Engineer: The target is a YscG-family type III secretion protein from Vibrionaceae: MNKEMHLLLAEVGLMATGIHRHQEAETIAEYLDSQGVEESVVAMIRALNLMNRGLYQEAHAFLEPLCASLPNLVSLAALAAGKAGLKSKAEYWLDIALKGSGEDQAFSMSFSQDLRSL

The starting design is a 71-residue minibinder: LFVLSKEEYEDALKNFEKVNFEYGAPIFKRIMEQRGKRKGAFDELAKHPKLGKLAEKLLDDFAEAVKKYEQ

Predicted starting complex, target first:
């Protein structure tokens, strides 16, 4: 029952990052974390919050240690590294994502094409 | 959730703020379309002493942002 509310709240938190409501998004992330919501969901809100503030290197540093245990964060880490100008790190994450699911593979292929055109 | 179309991803690399808004709009649309199915979750969130008003305001703010984007 509370899990359905937590999912709705996570969706609201993700939306909040996109309209630059960073304090509100972090408040939501803190609550969800305290409730034991899936770690990757909380991490996505926090990383997107940093990225929407232009703090791309900080977002990548936050995501990097989590990717080993939370592979659904790898695509976001690649984007953060690419936005931060960390080309070698972005390519490293893309190589990992290409070995993953079809969804991750499609994202990684598109990102690799963008890096080449930069 | 995070999986974007090829076009959306390419836009995120060039213009993160715009593409992140466009990434959020389908989430908002889904939330609003599913409001009846998820009434229990909405009611519980609305009752939350800290987060109820915060979530309501964020949904209102995003609705306004969608209107501006569609102009």
């Amino acid at each position: 029952m509370n899990k359905e509310m937590h999912l709705l709240l996570a969706e609201v938190g993700l939306m909040a990052t996109g309209i630059h409501r960073h304090q509100e998004a972090e408040t939501i992330a803190e609550y969800l974390d305290s409730q034991g919501v899936e770690e990757s969901v909380v991490a996505m809100i926090r990383a997107l919050n940093l990225m929407n503030r232009g703090l791309y290197q900080e977002a990548h540093a936050f995501l990097e240690p989590l990717c080993a245990s939370l592979p659904n964060l790898v695509s976001l880490a690649a984007l953060a590294a690419g936005k931060a100008g960390l080309k070698s790190k972005a390519e490293y994450w893309l190589d990992i994502a290409l070995k993953g699911s079809g969804e991750d593979q499609a994202f990684s292929m598109s990102f690799s094409q963008d890096l080449r055109s930069l | 959730l995070f999986v974007l179309s090829k076009e959306e991803y390419e836009d995120a690399l060039k213009n993160f703020e715009k593409v992140n808004f466009e990434y959020g709009a389908p989430i908002f649309k889904r939330i609003m379309e599913q409001r009846g199915k998820r009434k229990g979750a909405f009611d519980e969130l609305a009752k939350h002493p800290k987060l109820g008003k915060l979530a309501e305001k964020l949904l209102d703010d995003f609705a306004e942002a969608v209107k501006k984007y569609e102009q």

Where do they meet?

Analyst: On a mostly helical surface. The binder's first helix rests against target Leu79. Its second covers target Met51, Asn52, Met15, Leu8 and Met5, and its third lies along target Val12, Ile19, Arg21 and Glu24. All structures and binding outcomes here are predictions, with no experiment behind them.

Engineer: Each trial starts from the best design so far, the incumbent, and is judged against it. Is the binder swap Leu58→Phe harmful or helpful?

Analyst: Harmful, the prediction says. In the third helix, leucine sits against target Val12, Ala16, Arg21 and Glu24. Phenylalanine adds target Met15 and Ile19 but leaves Glu24. It reaches more residues, yet the rigid ring may fit the space less well.

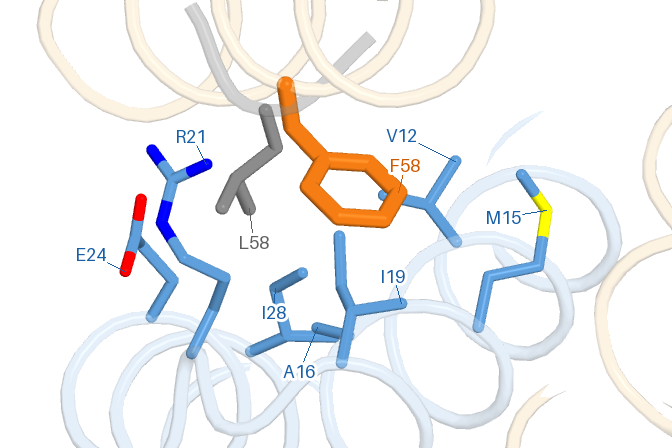
Leu58→Phe, with the old side chain gray, the new one orange, and target residues including Val12, Met15, Ile19 and Glu24 blue. In every panel, a dashed line is a polar contact in that particular model; the discussion ignores those that don't recur across predictions.

Engineer: Would Lys6→Arg likely compromise the binder's hold?

Analyst: Unlikely; the predicted hold tightens. Lysine, in the first helix, has no lasting partner, whereas arginine forms a salt bridge with target Glu91, perhaps helped by its longer reach and broader charged tip. Binder Val3 also meets target Ser75, and binder Phe16 meets target Leu48. This becomes the incumbent.

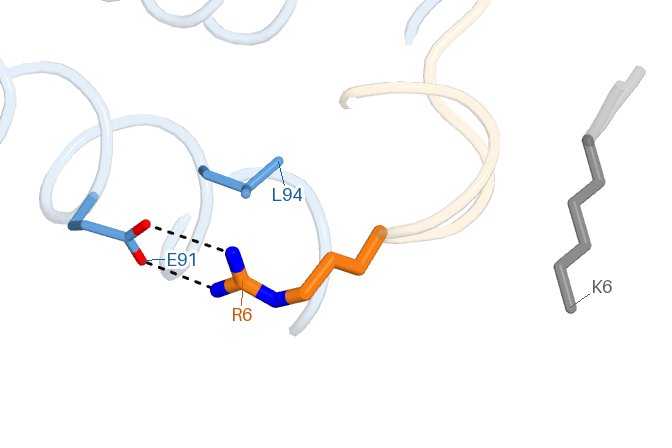
Lys6→Arg beside target Glu91 and Leu94, with the old binder overlaid on the new pose.

Engineer: Does Val3→Asn/Glu44→Gly favour binding or disfavour it?

Analyst: Disfavours it, as modelled. Asparagine in the opening loop loses valine's contact with target Ser75, while glycine in the second helix hardly reaches target Met5, which glutamate lay against. Glycine may also loosen the helix, but either swap could be responsible.

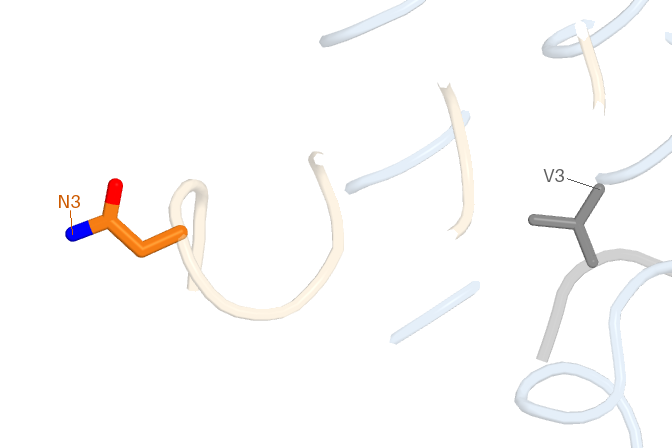
Val3→Asn, with the old binder overlaid on the new pose and no target residue near enough to draw.

Engineer: Is Tyr23→Gln/Leu58→Arg harmful or helpful?

Analyst: Harmful, by prediction. In the second helix, glutamine gives up tyrosine's packing against target Phe111. Arginine keeps leucine's neighbours and forms a salt bridge with target Glu24, but brings positive charge near target Arg21. That repulsion or the lost aromatic contact may outweigh the bridge.

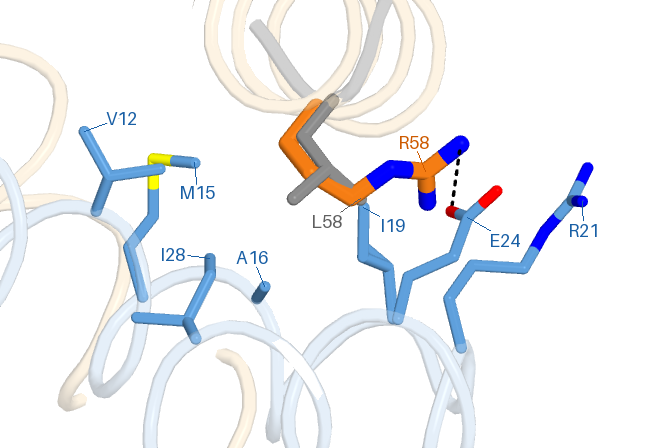
Leu58→Arg among target Val12, Ala16, Arg21 and Glu24.

Engineer: Would Leu1→Ile/Glu44→Arg likely compromise the hold?

Analyst: Yes, it is expected to weaken. The terminal leucine grazes target Leu76, while isoleucine settles against target Phe111. Arginine retains the contact with target Met5 and adds a salt bridge to Glu4. However, binder Phe21 loses its packing against target Ile19, which may offset those gains.

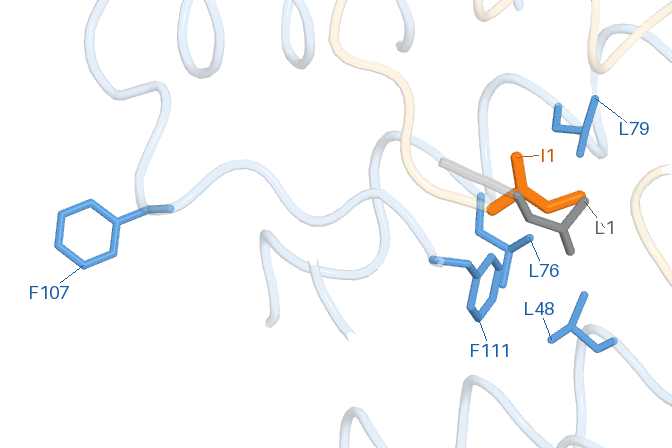
Leu1→Ile near target Leu76, Phe107 and Phe111.

Engineer: Does Phe2→Ile/Asn20→Phe favour binding or disfavour it?

Analyst: Disfavours it, in the model. Either residue at loop position 2 contacts target Phe107. In the second helix, asparagine's hydrogen bond to target Asn52 gives way to a ring against target Gly18, and binder Phe16 leaves target Leu48. These losses plausibly matter, though neither swap is tested alone.

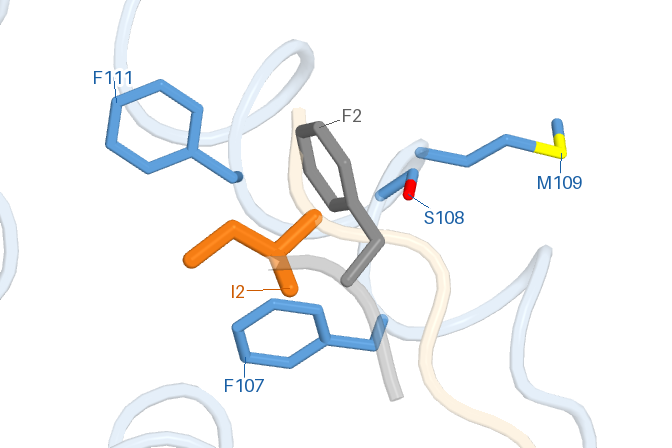
Phe2→Ile near target Phe107, Met109 and Phe111.

Engineer: Is Val3→Ala/Gly24→Leu harmful or helpful?

Analyst: Helpful, the prediction suggests. Alanine leaves target Ser75 and only brushes Phe107. In the second helix, glycine scarcely reaches target Met15, whereas leucine lies against target Leu14. Binder Ile31 and Leu59 gain hydrophobic contacts, although binder Ile27 and Arg30 let go of target Glu11. Filling a hydrophobic gap is a plausible explanation, but the credit belongs to the pair. Both join Arg6 in the incumbent.

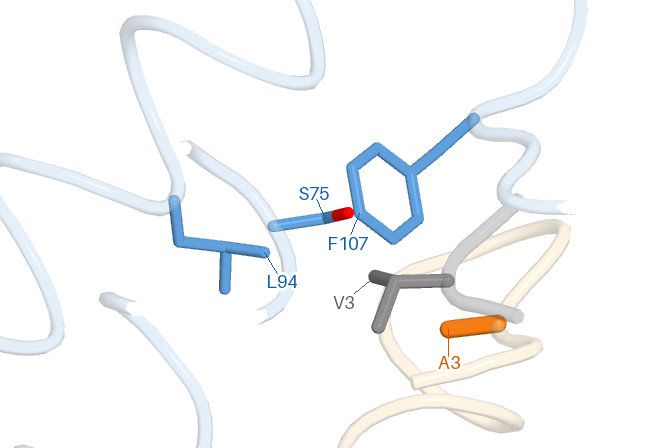
Val3→Ala with target Ser75, Leu94 and Phe107.

Engineer: Would Glu17→Asp likely compromise the hold?

Analyst: Yes, the computed hold loosens. This second-helix glutamate skims target His20 and Asn52, and the shorter aspartate skims only Asn52. Such faint contacts do not explain the decline.

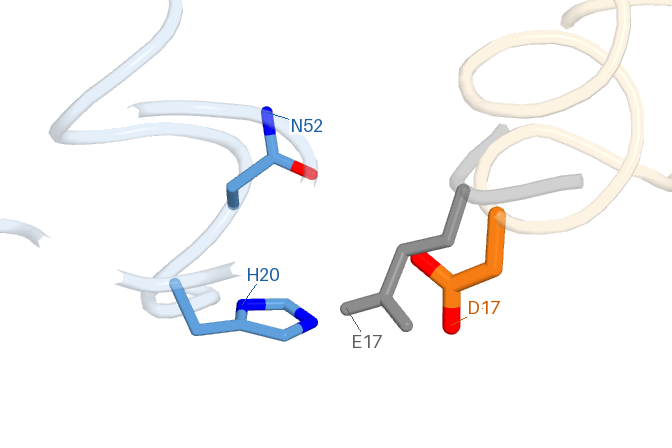
Glu17→Asp beside target His20 and Asn52.

Engineer: Does Tyr9→Phe/Gln34→Glu favour binding or disfavour it?

Analyst: Neither, it seems from the prediction. In the first helix, phenylalanine keeps tyrosine's packing against target Ala78, Leu79 and Leu94, but lacks the hydroxyl that bonds to the Ala78 backbone. Position 34, in the second helix, has no stable partner either way. The incumbent stays.

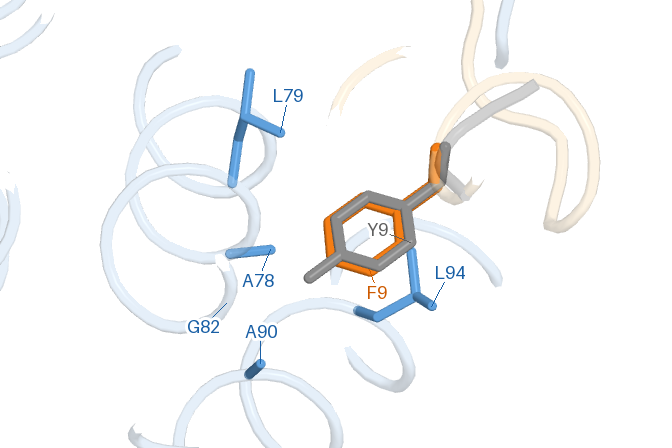
Tyr9→Phe among target Ala78, Leu79 and Leu94.

Engineer: Is Tyr9→Phe/Pro26→Gly harmful or helpful?

Analyst: Helpful, as modelled. The ring again keeps its packing without the hydrogen bond, and neither residue at position 26 engages the target. Elsewhere, binder Asn20 gains a hydrogen bond to target Asn52, and binder Ile27 meets target Glu11 and Met15. Removing proline may let the second helix settle, although that swap is not tested alone. Both swaps enter the incumbent.

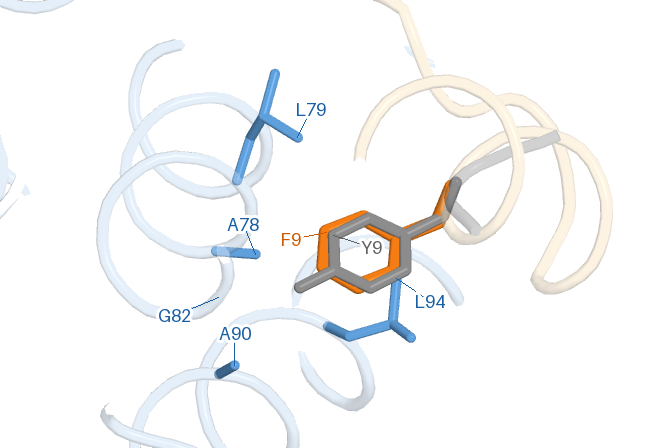
Tyr9→Phe with target Ala78, Leu79, Gly82 and Leu94.

Engineer: Would Tyr23→Ile/Ala65→Leu likely compromise the hold?

Analyst: Yes, a weaker hold is predicted. Isoleucine touches target Ser108 and Phe111 but cannot make tyrosine's hydrogen bond to the Phe111 backbone. In the third helix, leucine presses against target Ile19, which alanine only grazed. Binder Arg6, Leu51 and Asp61 each lose some packing, so the losses may outweigh the gains.

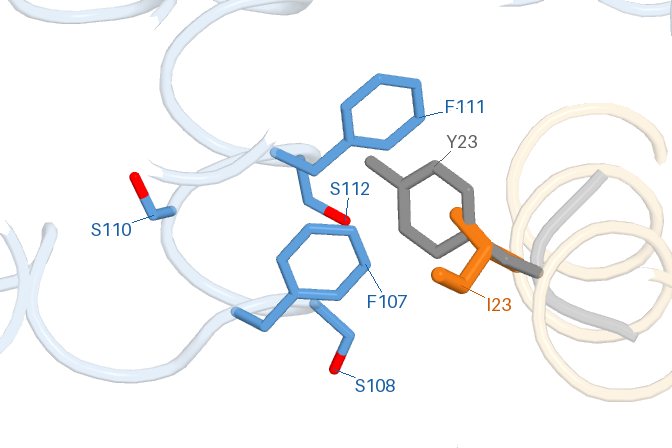
Tyr23→Ile near target Ser108, Phe111 and Ser112.

Engineer: Does Phe21→Asp/Ala55→Gln favour binding or disfavour it?

Analyst: Disfavours it, by a large predicted margin. The second-helix phenylalanine lightly touches target Gly18 and Ile19, while aspartate finds no partner. Position 55, in the third helix, just brushes target Val12 either way. Binder Phe16 also loses target Leu48 and Asn52. A charge beside a hydrophobic patch, or crowding by glutamine, could be costly, but the sparse direct contacts cannot settle it.

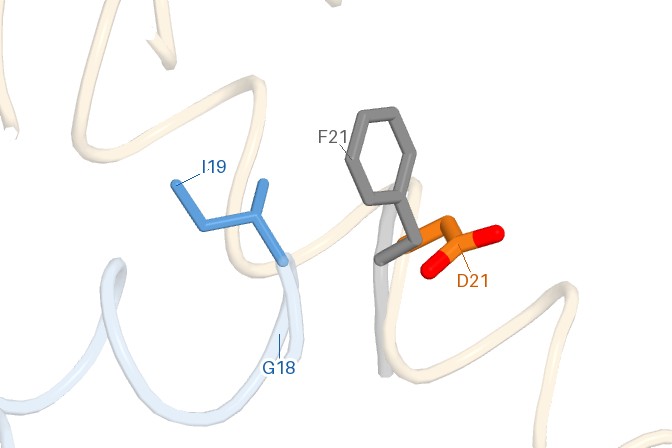
Phe21→Asp beside target Gly18 and Ile19.

Engineer: Is Leu45→Thr harmful or helpful?

Analyst: Neither, in the model, so the incumbent stands. Leucine, late in the second helix, covers target Met5, Leu8 and Leu9, and the smaller threonine keeps only Leu9. This spot apparently tolerates less packing.

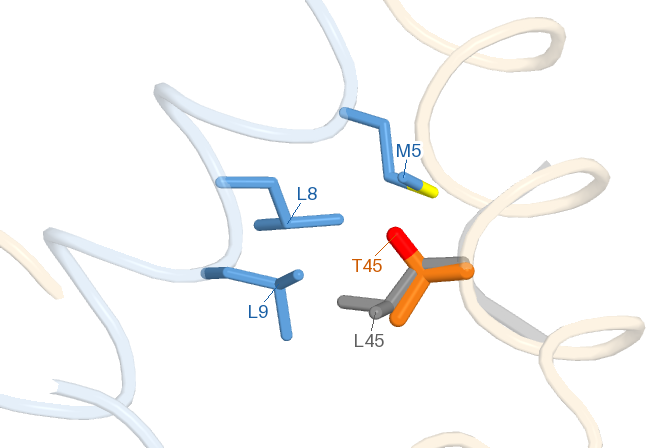
Leu45→Thr with target Met5, Leu8 and Leu9.

Engineer: Would Leu4→Ile likely compromise the hold?

Analyst: Unlikely; the predicted hold stays about the same, and the swap is not kept. This loop leucine skims target Leu98, Ser101 and Ser108, while isoleucine skims Leu98 and Asp104. Branching probably matters little with such light contact.

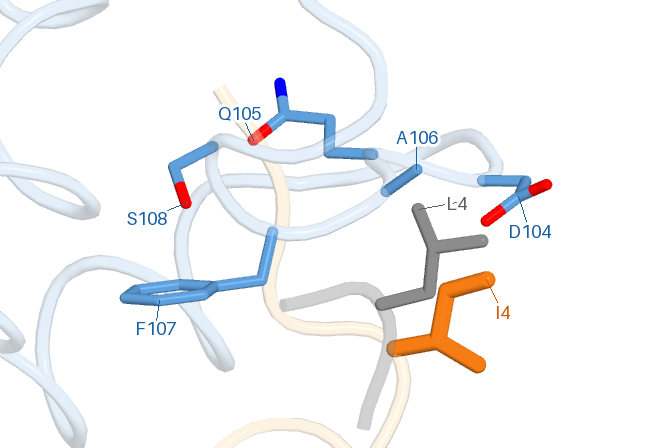
Leu4→Ile near target Asp104, Phe107 and Ser108.

Engineer: Does Glu44→Asp favour binding or disfavour it?

Analyst: Neither, by prediction. The shorter side chain preserves both the negative charge and the contact with target Met5. The incumbent keeps glutamate.

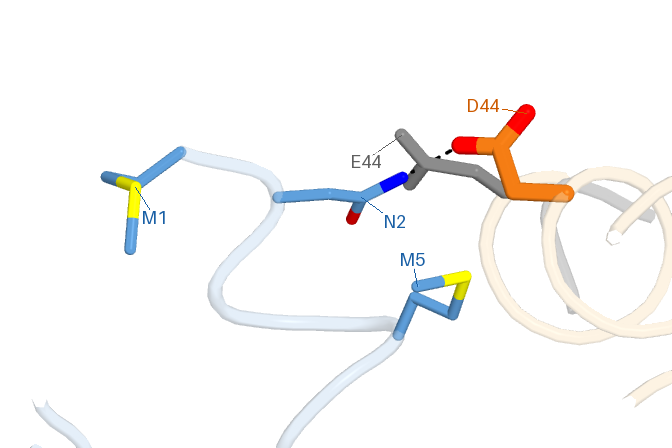
Glu44→Asp beside target Met1, Asn2 and Met5.

Engineer: Is Leu1→Pro harmful or helpful?

Analyst: Neither, as computed. Proline rests against target Leu76, which leucine only brushes along with Ser75, Ser108 and Met109. A closer contact at the chain's tip may count for little, and leucine stays.

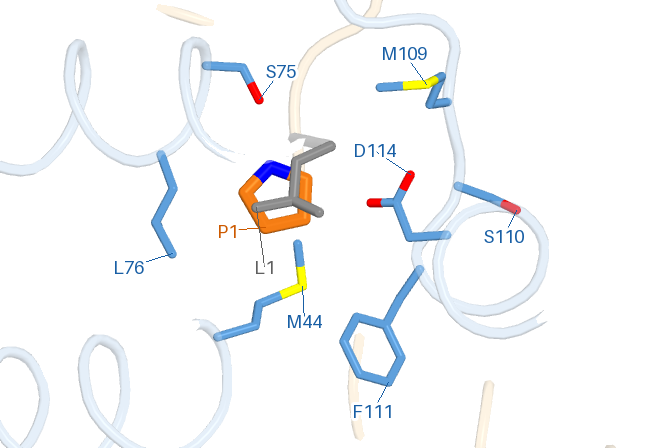
Leu1→Pro near target Ser75, Leu76 and Met109.

Engineer: Which design comes out best?

Analyst: The one carrying Val3→Ala/Lys6→Arg/Tyr9→Phe/Gly24→Leu/Pro26→Gly. It is predicted to be far better than the start, and its interface is modelled with confidence: LFALSREEFEDALKNFEKVNFEYLAGIFKRIMEQRGKRKGAFDELAKHPKLGKLAEKLLDDFAEAVKKYEQ

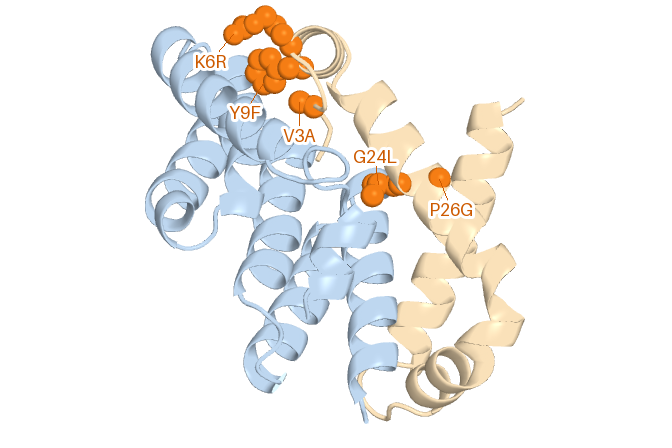
The final complex, with the target pale blue, the binder pale orange, and side chains that differ from the start as orange spheres.

Engineer: What does this target want from a binder?

Analyst: The predictions favour a broad hydrophobic face with well-placed polar partners. Binder Phe9, Leu13 and Phe16 gather around target Leu79, while binder Leu24, Ile27, Phe28, Ile31 and Phe62 cover target Leu14 and Met15. Binder Arg6 pairs with target Glu91 and Asp95, binder Arg38 with target Glu11, and binder Asp61 with target Arg21. Only Arg6 is an isolated gain, and many of these positions are never varied.

On the binder, the predictions also favour leucine over phenylalanine at 58 and glutamate over aspartate at 17. Paired swaps suggest, less firmly, keeping the hydrogen bonds of Asn20 and Tyr23, and avoiding proline at 26, positive charge at 58, and above all aspartate at 21 with glutamine at 55. Positions 1, 4, 44 and 45 appear to tolerate modest changes. Extra contacts alone are a poor guide, since several designs add them and still fare worse.